# A nanobody against a helical face of a DUF1844 protein

The starting design is a 113-residue nanobody that lies against the helices of a bacterial DUF1844 domain-containing protein, using its framework as well as its loops. All structures and binding effects here are inferred by computation, not observed.

Target sequence: MAQQQHTDQALFTALLFSLHAAGMQQLGKIMNPLTGEVERDLEQAQATIEMLEMIKRKTAGNLVENENKLLARLLYELQMNYVEEAGKDQKSGTDPTSSGTTTSDTAQDKT

Starting nanobody: QVQLQESGGGLVQAGGSLRLSCAASGNTDGFLFRGWYRQAPGKEREFVAAIFSSGILLYADSVKGRFTISRDNAKNTVYLQMNSLKPEDTAVYYCASLSPSYWGQGTQVTVSS

A model of the two together, with the target as the first chain:
């Protein structure tokens, strides 16, 4: 029992760090080792975050304290980096305020 | 296809409060998060707050403790309650969803000293 619990903790930790590293690479925070470049794929990053959120739900009540803390910390880091990177995607040409293109300007006047 | 519309901006004195709303048309069930960004003149757009599909809430450090994000799924609307407003909160506030397919047009918030 103690031996298997130690092994499971190590495997679970390795899984979490592997997903976190994949997410950070997909967010452009870690260089892609195959291309040598920093590349972003926010759709893949979203999928990675959703996998970790699913893991959190399915393991609820079954993790030791250190596993809970690690999962929460790694998920928070990915989520924070994701929202920051998502904000940058609109900067260079699709920002509605910079292009002059509008679809619903009159709705703001009603408040 | 989803459209987002902000409302609730305006002029307020420092220390005051405003509540922003972001109504969505269309199905938002597949979105990872819905959230708020802001952009002051001459500055880059910055993250303010988000609510993830899981219910987890995130805040930028500069607004933590003063702003609260919430949602009403029946109205397909996300809210940003802004308390203890400061002049540095002056910006156009945008709501956004999903990486980053949908943005609102923005609502101006001006905080006078």
């Amino acid at each position: 029992m103690a031996q298997q619990q130690h092994t499971d903790q190590a495997l679970f930790t390795a899984l979490l760090f592997s997903l976190h590293a994949a997410g950070m690479q997909q967010l452009g925070k870690i260089m892609n080792p195959l291309t040598g470049e920093v590349e972003r794929d926010l759709e893949q990053a979203q999928a990675t975050i959703e996998m970790l959120e699913m893991i959190k739900r399915k393991t609820a009540g079954n993790l030791v304290e250190n596993e809970n803390k690690l999962l929460a910390r790694l998920l928070y880091e990915l989520q924070m980096n994701y929202v920051e990177e998502a904000g940058k995607d609109q900067k260079s040409g699709t920002d509605p305020t910079s292009s002059g293109t509008t679809t619903s300007d009159t709705a703001q006047d009603k408040t | 296809q989803v459209q987002l519309q902000e409302s609730g901006g305006g002029l307020v004195q420092a220390g005051g409060s405003l509540r922003l709303s972001c109504a969505a048309s269309g199905n938002t069930d597949g979105f990872l998060f819905r959230g708020w960004y802001r952009q002051a003149p001459g500055k880059e757009r910055e993250f303010v707050a988000a609510i993830f599909s899981s219910g987890i809430l995130l805040y930028a450090d500069s607004v933590k403790g003063r702003f609260t994000i919430s949602r009403d799924n029946a109205k397909n609307t996300v809210y940003l309650q802004m308390n203890s407003l400061k002049p540095e909160d002056t910006a156009v506030y945008y709501c956004a969803s999903l990486s980053p397919s949908y943005w609102g047009q923005g609502t101006q918030v001006t905080v006078s000293s």

Numbering runs sequentially along each chain, without an antibody scheme. In CDR1, Leu32 rests on target Gln46, Ile49 and Tyr82. The binder's Phe33, Tyr37, Phe47, Phe52 and Leu58 gather around target Val83, while Ser54 hydrogen-bonds to target Glu53. Each step makes substitutions in the template, meaning the best nanobody so far.

## CDR2 and the patch around target Val83

Incorporating valine in place of Leu58 is predicted to reduce affinity. The leucine spans target Tyr76, Gln79, Met80 and Val83. Shorter reach may matter in this setting, but the variant cannot be placed reliably, so the cause is uncertain.

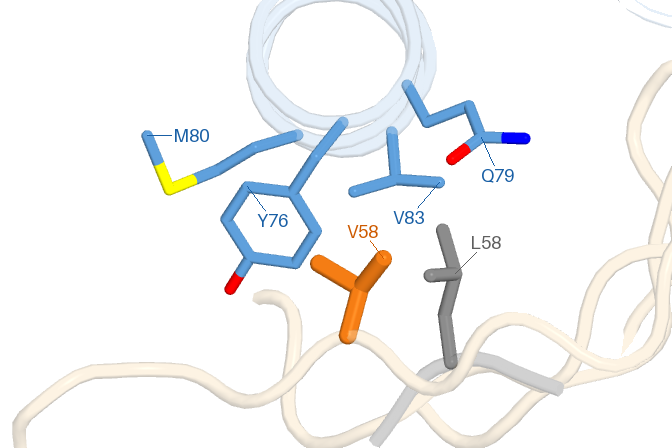
Valine (orange) in place of Leu58 (gray), with target Tyr76, Gln79, Met80 and Val83 in blue. Dashes in these pictures mark polar contacts in a single prediction; the text counts only contacts that most of the models share.

With aspartate in place of Ile56, predicted binding is far better than the template's. Isoleucine simply leans on target Gln79; aspartate hydrogen-bonds to it and forms a salt bridge with target Lys56. These gains apparently outweigh the nearby negative charge of target Glu53, and Asp56 is carried forward.

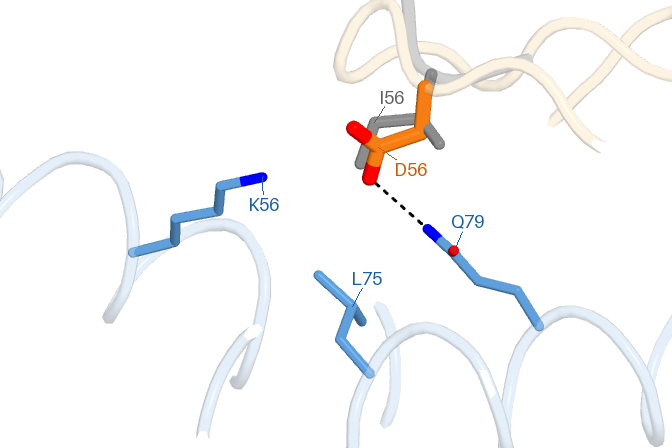
Aspartate in place of Ile56, with target Lys56, Leu75 and Gln79.

Serine in place of Phe33, with lysine in place of Phe52: modelled binding deteriorates sharply. Both rings cover target Val83, with Phe33 also reaching Tyr82 and Phe52 reaching Gln79. No dependable pose remains. Losing hydrophobic cover is a plausible cause, though the two effects cannot be separated.

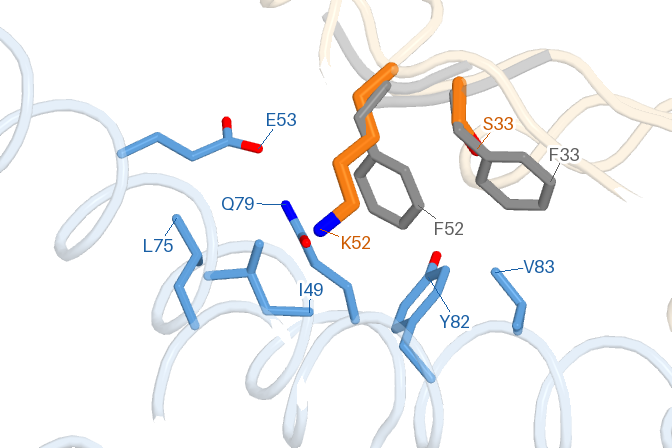
Serine and lysine in place of Phe33 and Phe52, overlaid on the earlier pose near target Gln79, Tyr82 and Val83.

Once tryptophan is put in place of Asp56, the binder is expected to grip far more loosely. The bulky, neutral ring cannot keep the salt bridge to target Lys56, which probably contributes, although the model settles on no clear arrangement.

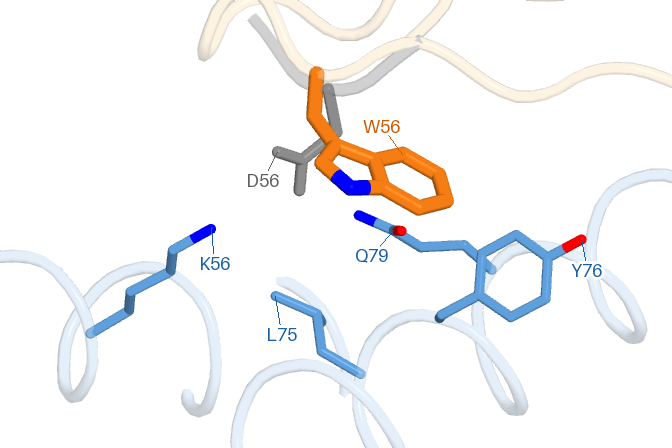
Tryptophan in place of Asp56, overlaid on the earlier pose near target Lys56, Leu75, Tyr76 and Gln79.

Engineered into the template, isoleucine in place of Phe52 greatly loosens predicted binding. The phenylalanine lies on target Gln79 and Val83, whereas the variant has no trustworthy placement. Hydrophobicity alone seems insufficient here; the flat ring's shape may matter.

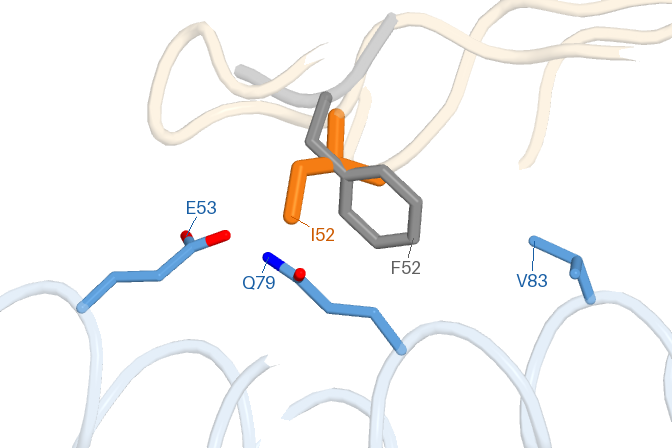
Isoleucine in place of Phe52, overlaid on the earlier pose near target Glu53, Gln79 and Val83.

For proline in place of Gly30 together with serine in place of Leu58, the computed outcome is strongly negative. Gly30 only grazes target Gln46, while Leu58 covers target Tyr76, Gln79 and Met80. Position 58 has more packing to lose, but with paired substitutions and an unresolved pose, this step cannot assign blame.

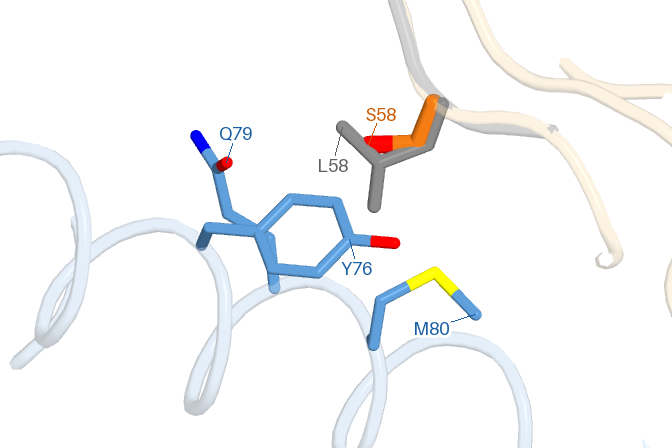
Serine in place of Leu58, overlaid on the earlier pose near target Tyr76, Gln79 and Met80.

Incorporating phenylalanine in place of Leu58 is expected to lower affinity. The ring meets the same target residues, Tyr76, Gln79 and Met80, but binder Asp56 loses its hydrogen bond to Gln79. The extra bulk may disturb that neighboring interaction.

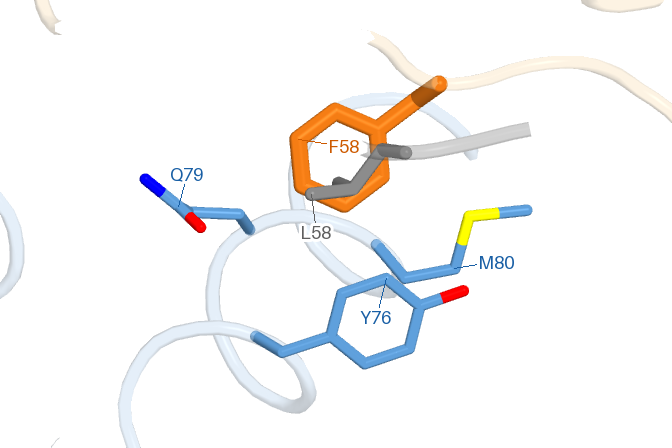
Phenylalanine in place of Leu58, with target Tyr76, Gln79 and Met80.

With valine in place of Leu58 and serine in place of CDR3's Leu98, modelled binding is better than the template's. Valine keeps target Tyr76 and Met80 but releases Gln79. Position 98 moves from target Ala86 to Tyr82, and binder Phe33 picks up Ala86. Valine alone hurt earlier, which hints at a benefit from serine, but that template lacked Asp56 and serine is never tried alone. Both substitutions are kept.

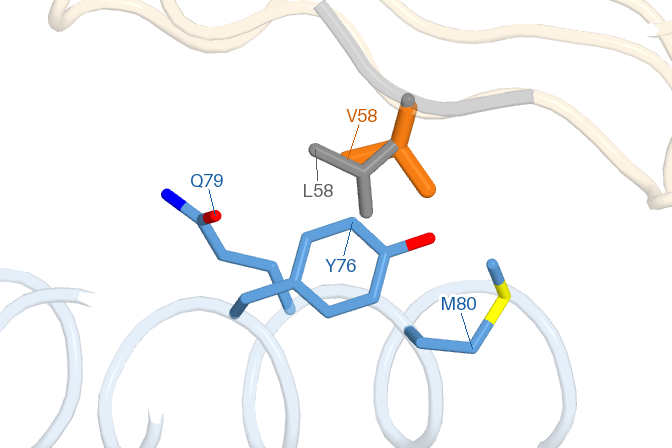
Valine in place of Leu58, with target Tyr76, Gln79 and Met80.

## The loops near target Glu50 and Glu53

Tyrosine in place of Ser53: predicted binding holds steady. The serine's hydrogen bond to target Glu53 goes, and tyrosine finds no lasting partner, while framework Arg45 gains contact with target Gln90. That hydrogen bond looks dispensable, but without an improvement the template keeps serine.

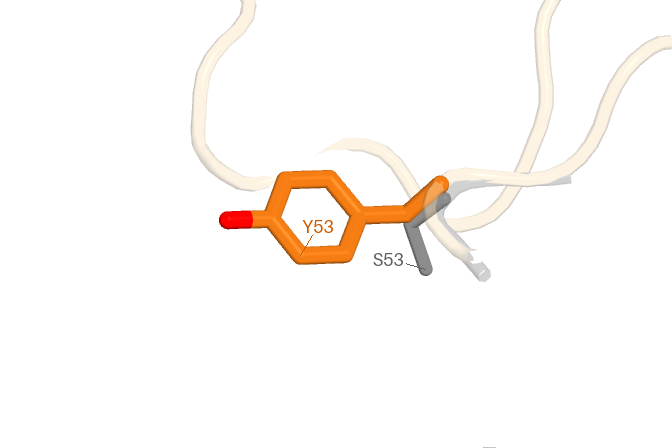
Tyrosine in place of Ser53, with the old binder overlaid on the new pose and no target residue close enough to draw.

Once proline alone is put in place of Gly30, the binder is predicted to grip about as tightly as before. Glycine brushes target Gln46 and Glu50; proline makes no persistent contact. Binder Tyr37 and Trp103 lose packing against target Val83 and Gln90, respectively, at little apparent cost. Glycine stays. Although the template has changed, this points toward Ser58 as the trouble in the earlier pair.

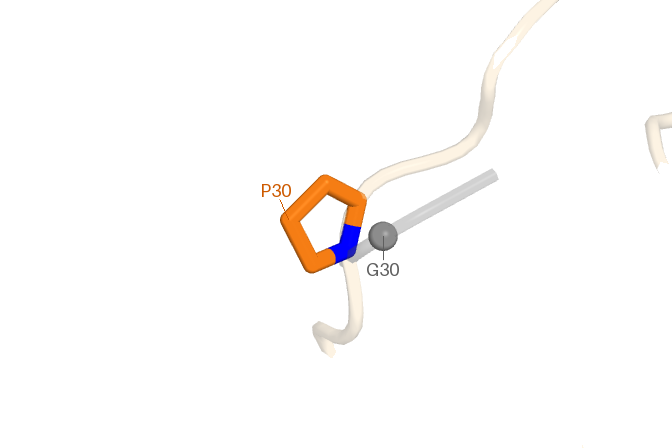
Proline in place of Gly30, with no target residue near enough to show.

Introduced into the template, aspartate in place of Ser54 severely weakens modelled binding. Serine touches and hydrogen-bonds to target Glu53, which would likely repel a carboxylate. The binder adopts a different pose, with Asp54 paired to target Lys69 and Arg73. Those salt bridges evidently do not compensate for leaving the original arrangement.

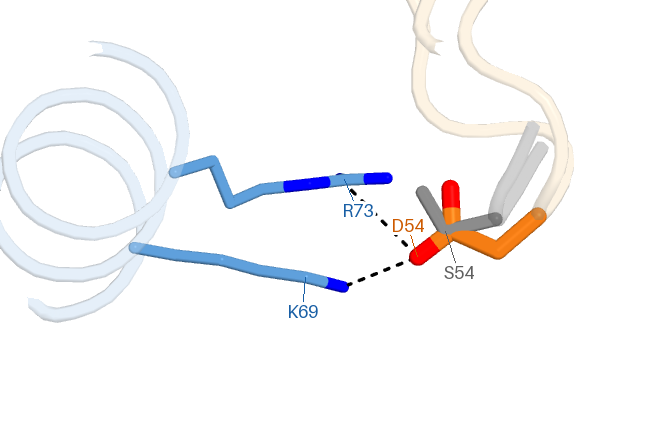
Aspartate in place of Ser54, with the old binder overlaid on the new pose beside target Lys69 and Arg73.

For tyrosine in place of Phe52, the computed result is again strongly negative. Phenylalanine's seat on target Gln79 and Val83 gives way to an uncertain pose. Only a hydroxyl has been added, so, taken with isoleucine, this suggests a site particular about both shape and polarity.

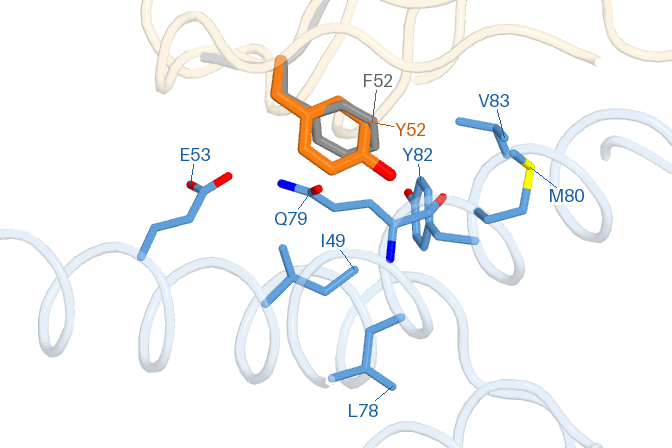
Tyrosine in place of Phe52, overlaid on the earlier pose near target Glu53, Gln79, Tyr82 and Val83.

## Polar contacts of CDR3 and CDR2

Incorporating asparagine in place of Ser97 and arginine in place of Ser101 is predicted to leave affinity about the same. Position 97 has no stable target contact either way. Position 101 trades a hydrogen bond to target Gln90 for packing on Ala86 and Asp89, with a salt bridge to the latter. As the pose shifts, binder Asp56 gains packing on target Gln79 and Trp103 leaves target Gly87. The exchanges seem to cancel, and neither substitution is kept.

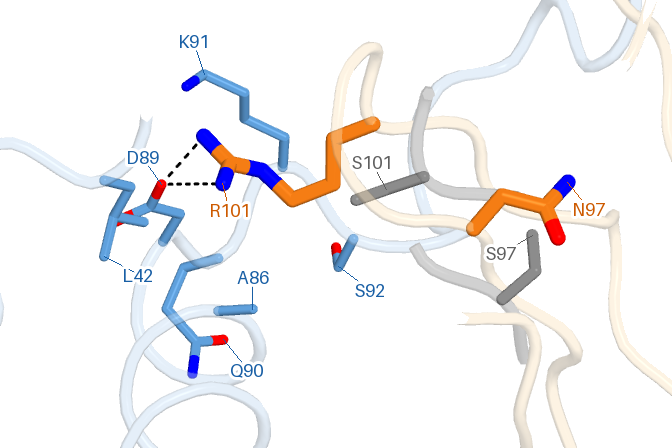
Asparagine and arginine in place of Ser97 and Ser101, with target Ala86, Asp89 and Gln90.

With glutamate in place of Asp56, expected binding is worse than the template's. The salt bridge to target Lys56 survives, as does the proximity to target Glu53, but the hydrogen bond to target Gln79 becomes simple packing. The longer side chain probably positions the same charge less well.

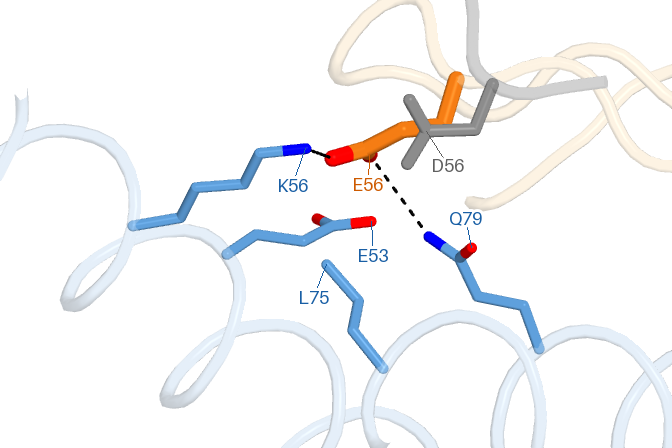
Glutamate in place of Asp56, with target Glu53, Lys56, Leu75 and Gln79.

## Around target Tyr82 and Tyr76

Phenylalanine in place of Leu32: modelled binding improves. The ring retains target Gln46, Ile49 and Tyr82 and adds Glu50, perhaps filling this surface more completely. The pose also shifts, bringing binder Arg45 against target Gln90 and letting the backbone of binder Tyr59 hydrogen-bond to target Tyr76, so the benefit may be distributed. Phe32 joins the template.

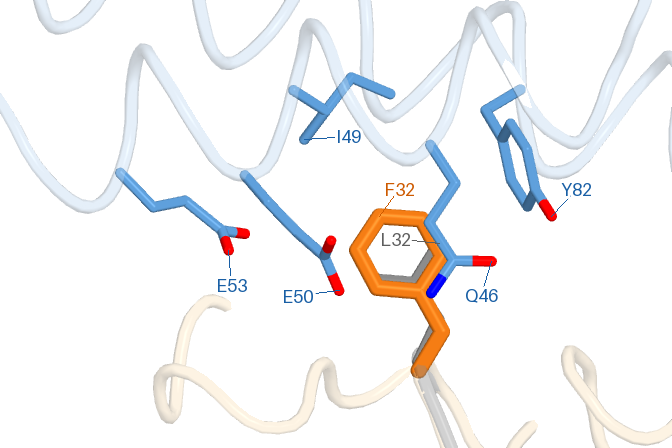
Phenylalanine in place of Leu32, with the old binder overlaid on the new pose near target Gln46, Ile49, Glu50 and Tyr82.

Once isoleucines are put in place of both Phe32 and Phe52, the predicted grip is far looser. The rings had covered target Ile49, Gln79, Tyr82 and Val83, among others, and no convincing pose emerges without them. Isoleucine at 52 was already very damaging alone, so little can be concluded about position 32.

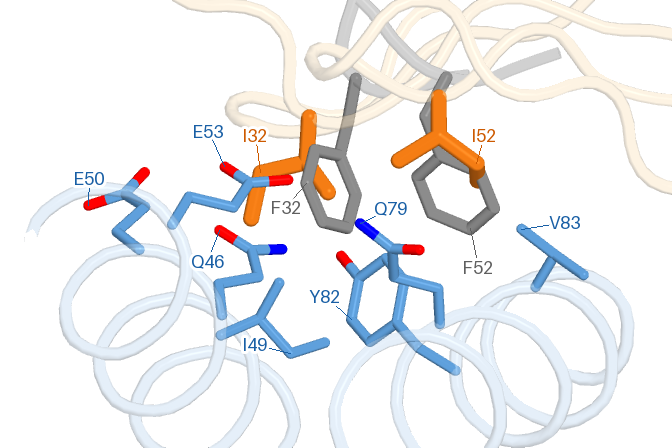
Isoleucines in place of Phe32 and Phe52, with target Ile49, Gln79, Tyr82 and Val83.

Built into the template, arginine in place of Tyr59 preserves predicted binding. The hydrogen bond to target Tyr76 persists, presumably because it uses the binder's backbone. Binder Val58 gains contact with target Val83, while Arg45 lets go of target Gln90. The template keeps tyrosine.

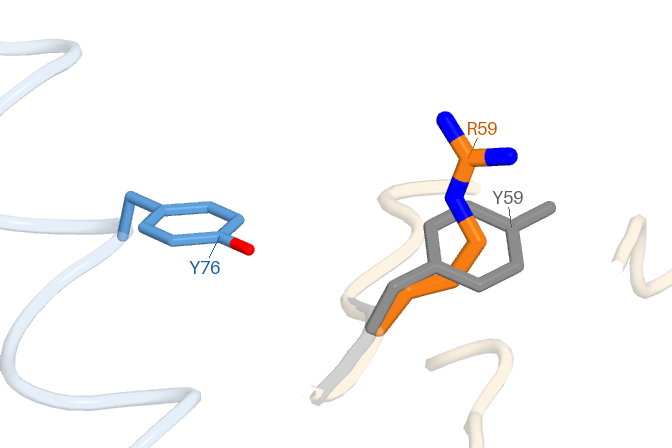
Arginine in place of Tyr59, with target Tyr76.

## The interface as a whole

The best design carries Phe32, Asp56, Val58 and Ser98. Its interface is modelled with confidence, and its predicted binding is far better than the starting design's.

Final nanobody: QVQLQESGGGLVQAGGSLRLSCAASGNTDGFFFRGWYRQAPGKEREFVAAIFSSGDLVYADSVKGRFTISRDNAKNTVYLQMNSLKPEDTAVYYCASSSPSYWGQGTQVTVSS

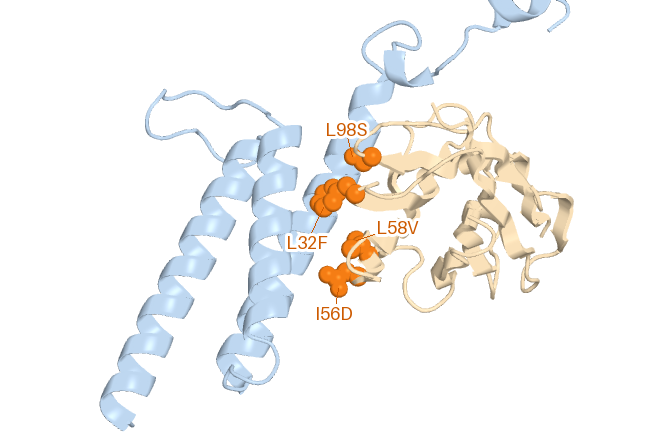
The final complex, with the target pale blue, the binder pale orange and side chains that differ from the start as orange spheres.

The predictions favor an aromatic center over target Met80, Tyr82 and Val83, supplied by binder Phe33, Tyr37, Phe47 and Phe52, and extended toward target Ile49 and Glu50 by Phe32. Position 52 wants phenylalanine and accepts neither isoleucine nor tyrosine; the case for Tyr37 and Phe47 rests on contacts alone. Position 58 appears to suit a modest aliphatic side chain, with valine favored in the company of Asp56 and Ser98.

Beside that center, the predictions favor precise polar partners: aspartate at 56 for target Lys56 and Gln79, and neutral serine at 54 for target Glu53. They argue against a longer or bulkier residue at 56, an acid at 54, and phenylalanine or probably serine at 58. Binder positions 30, 53, 59, 97 and 101 tolerate the substitutions tried, without a predicted gain.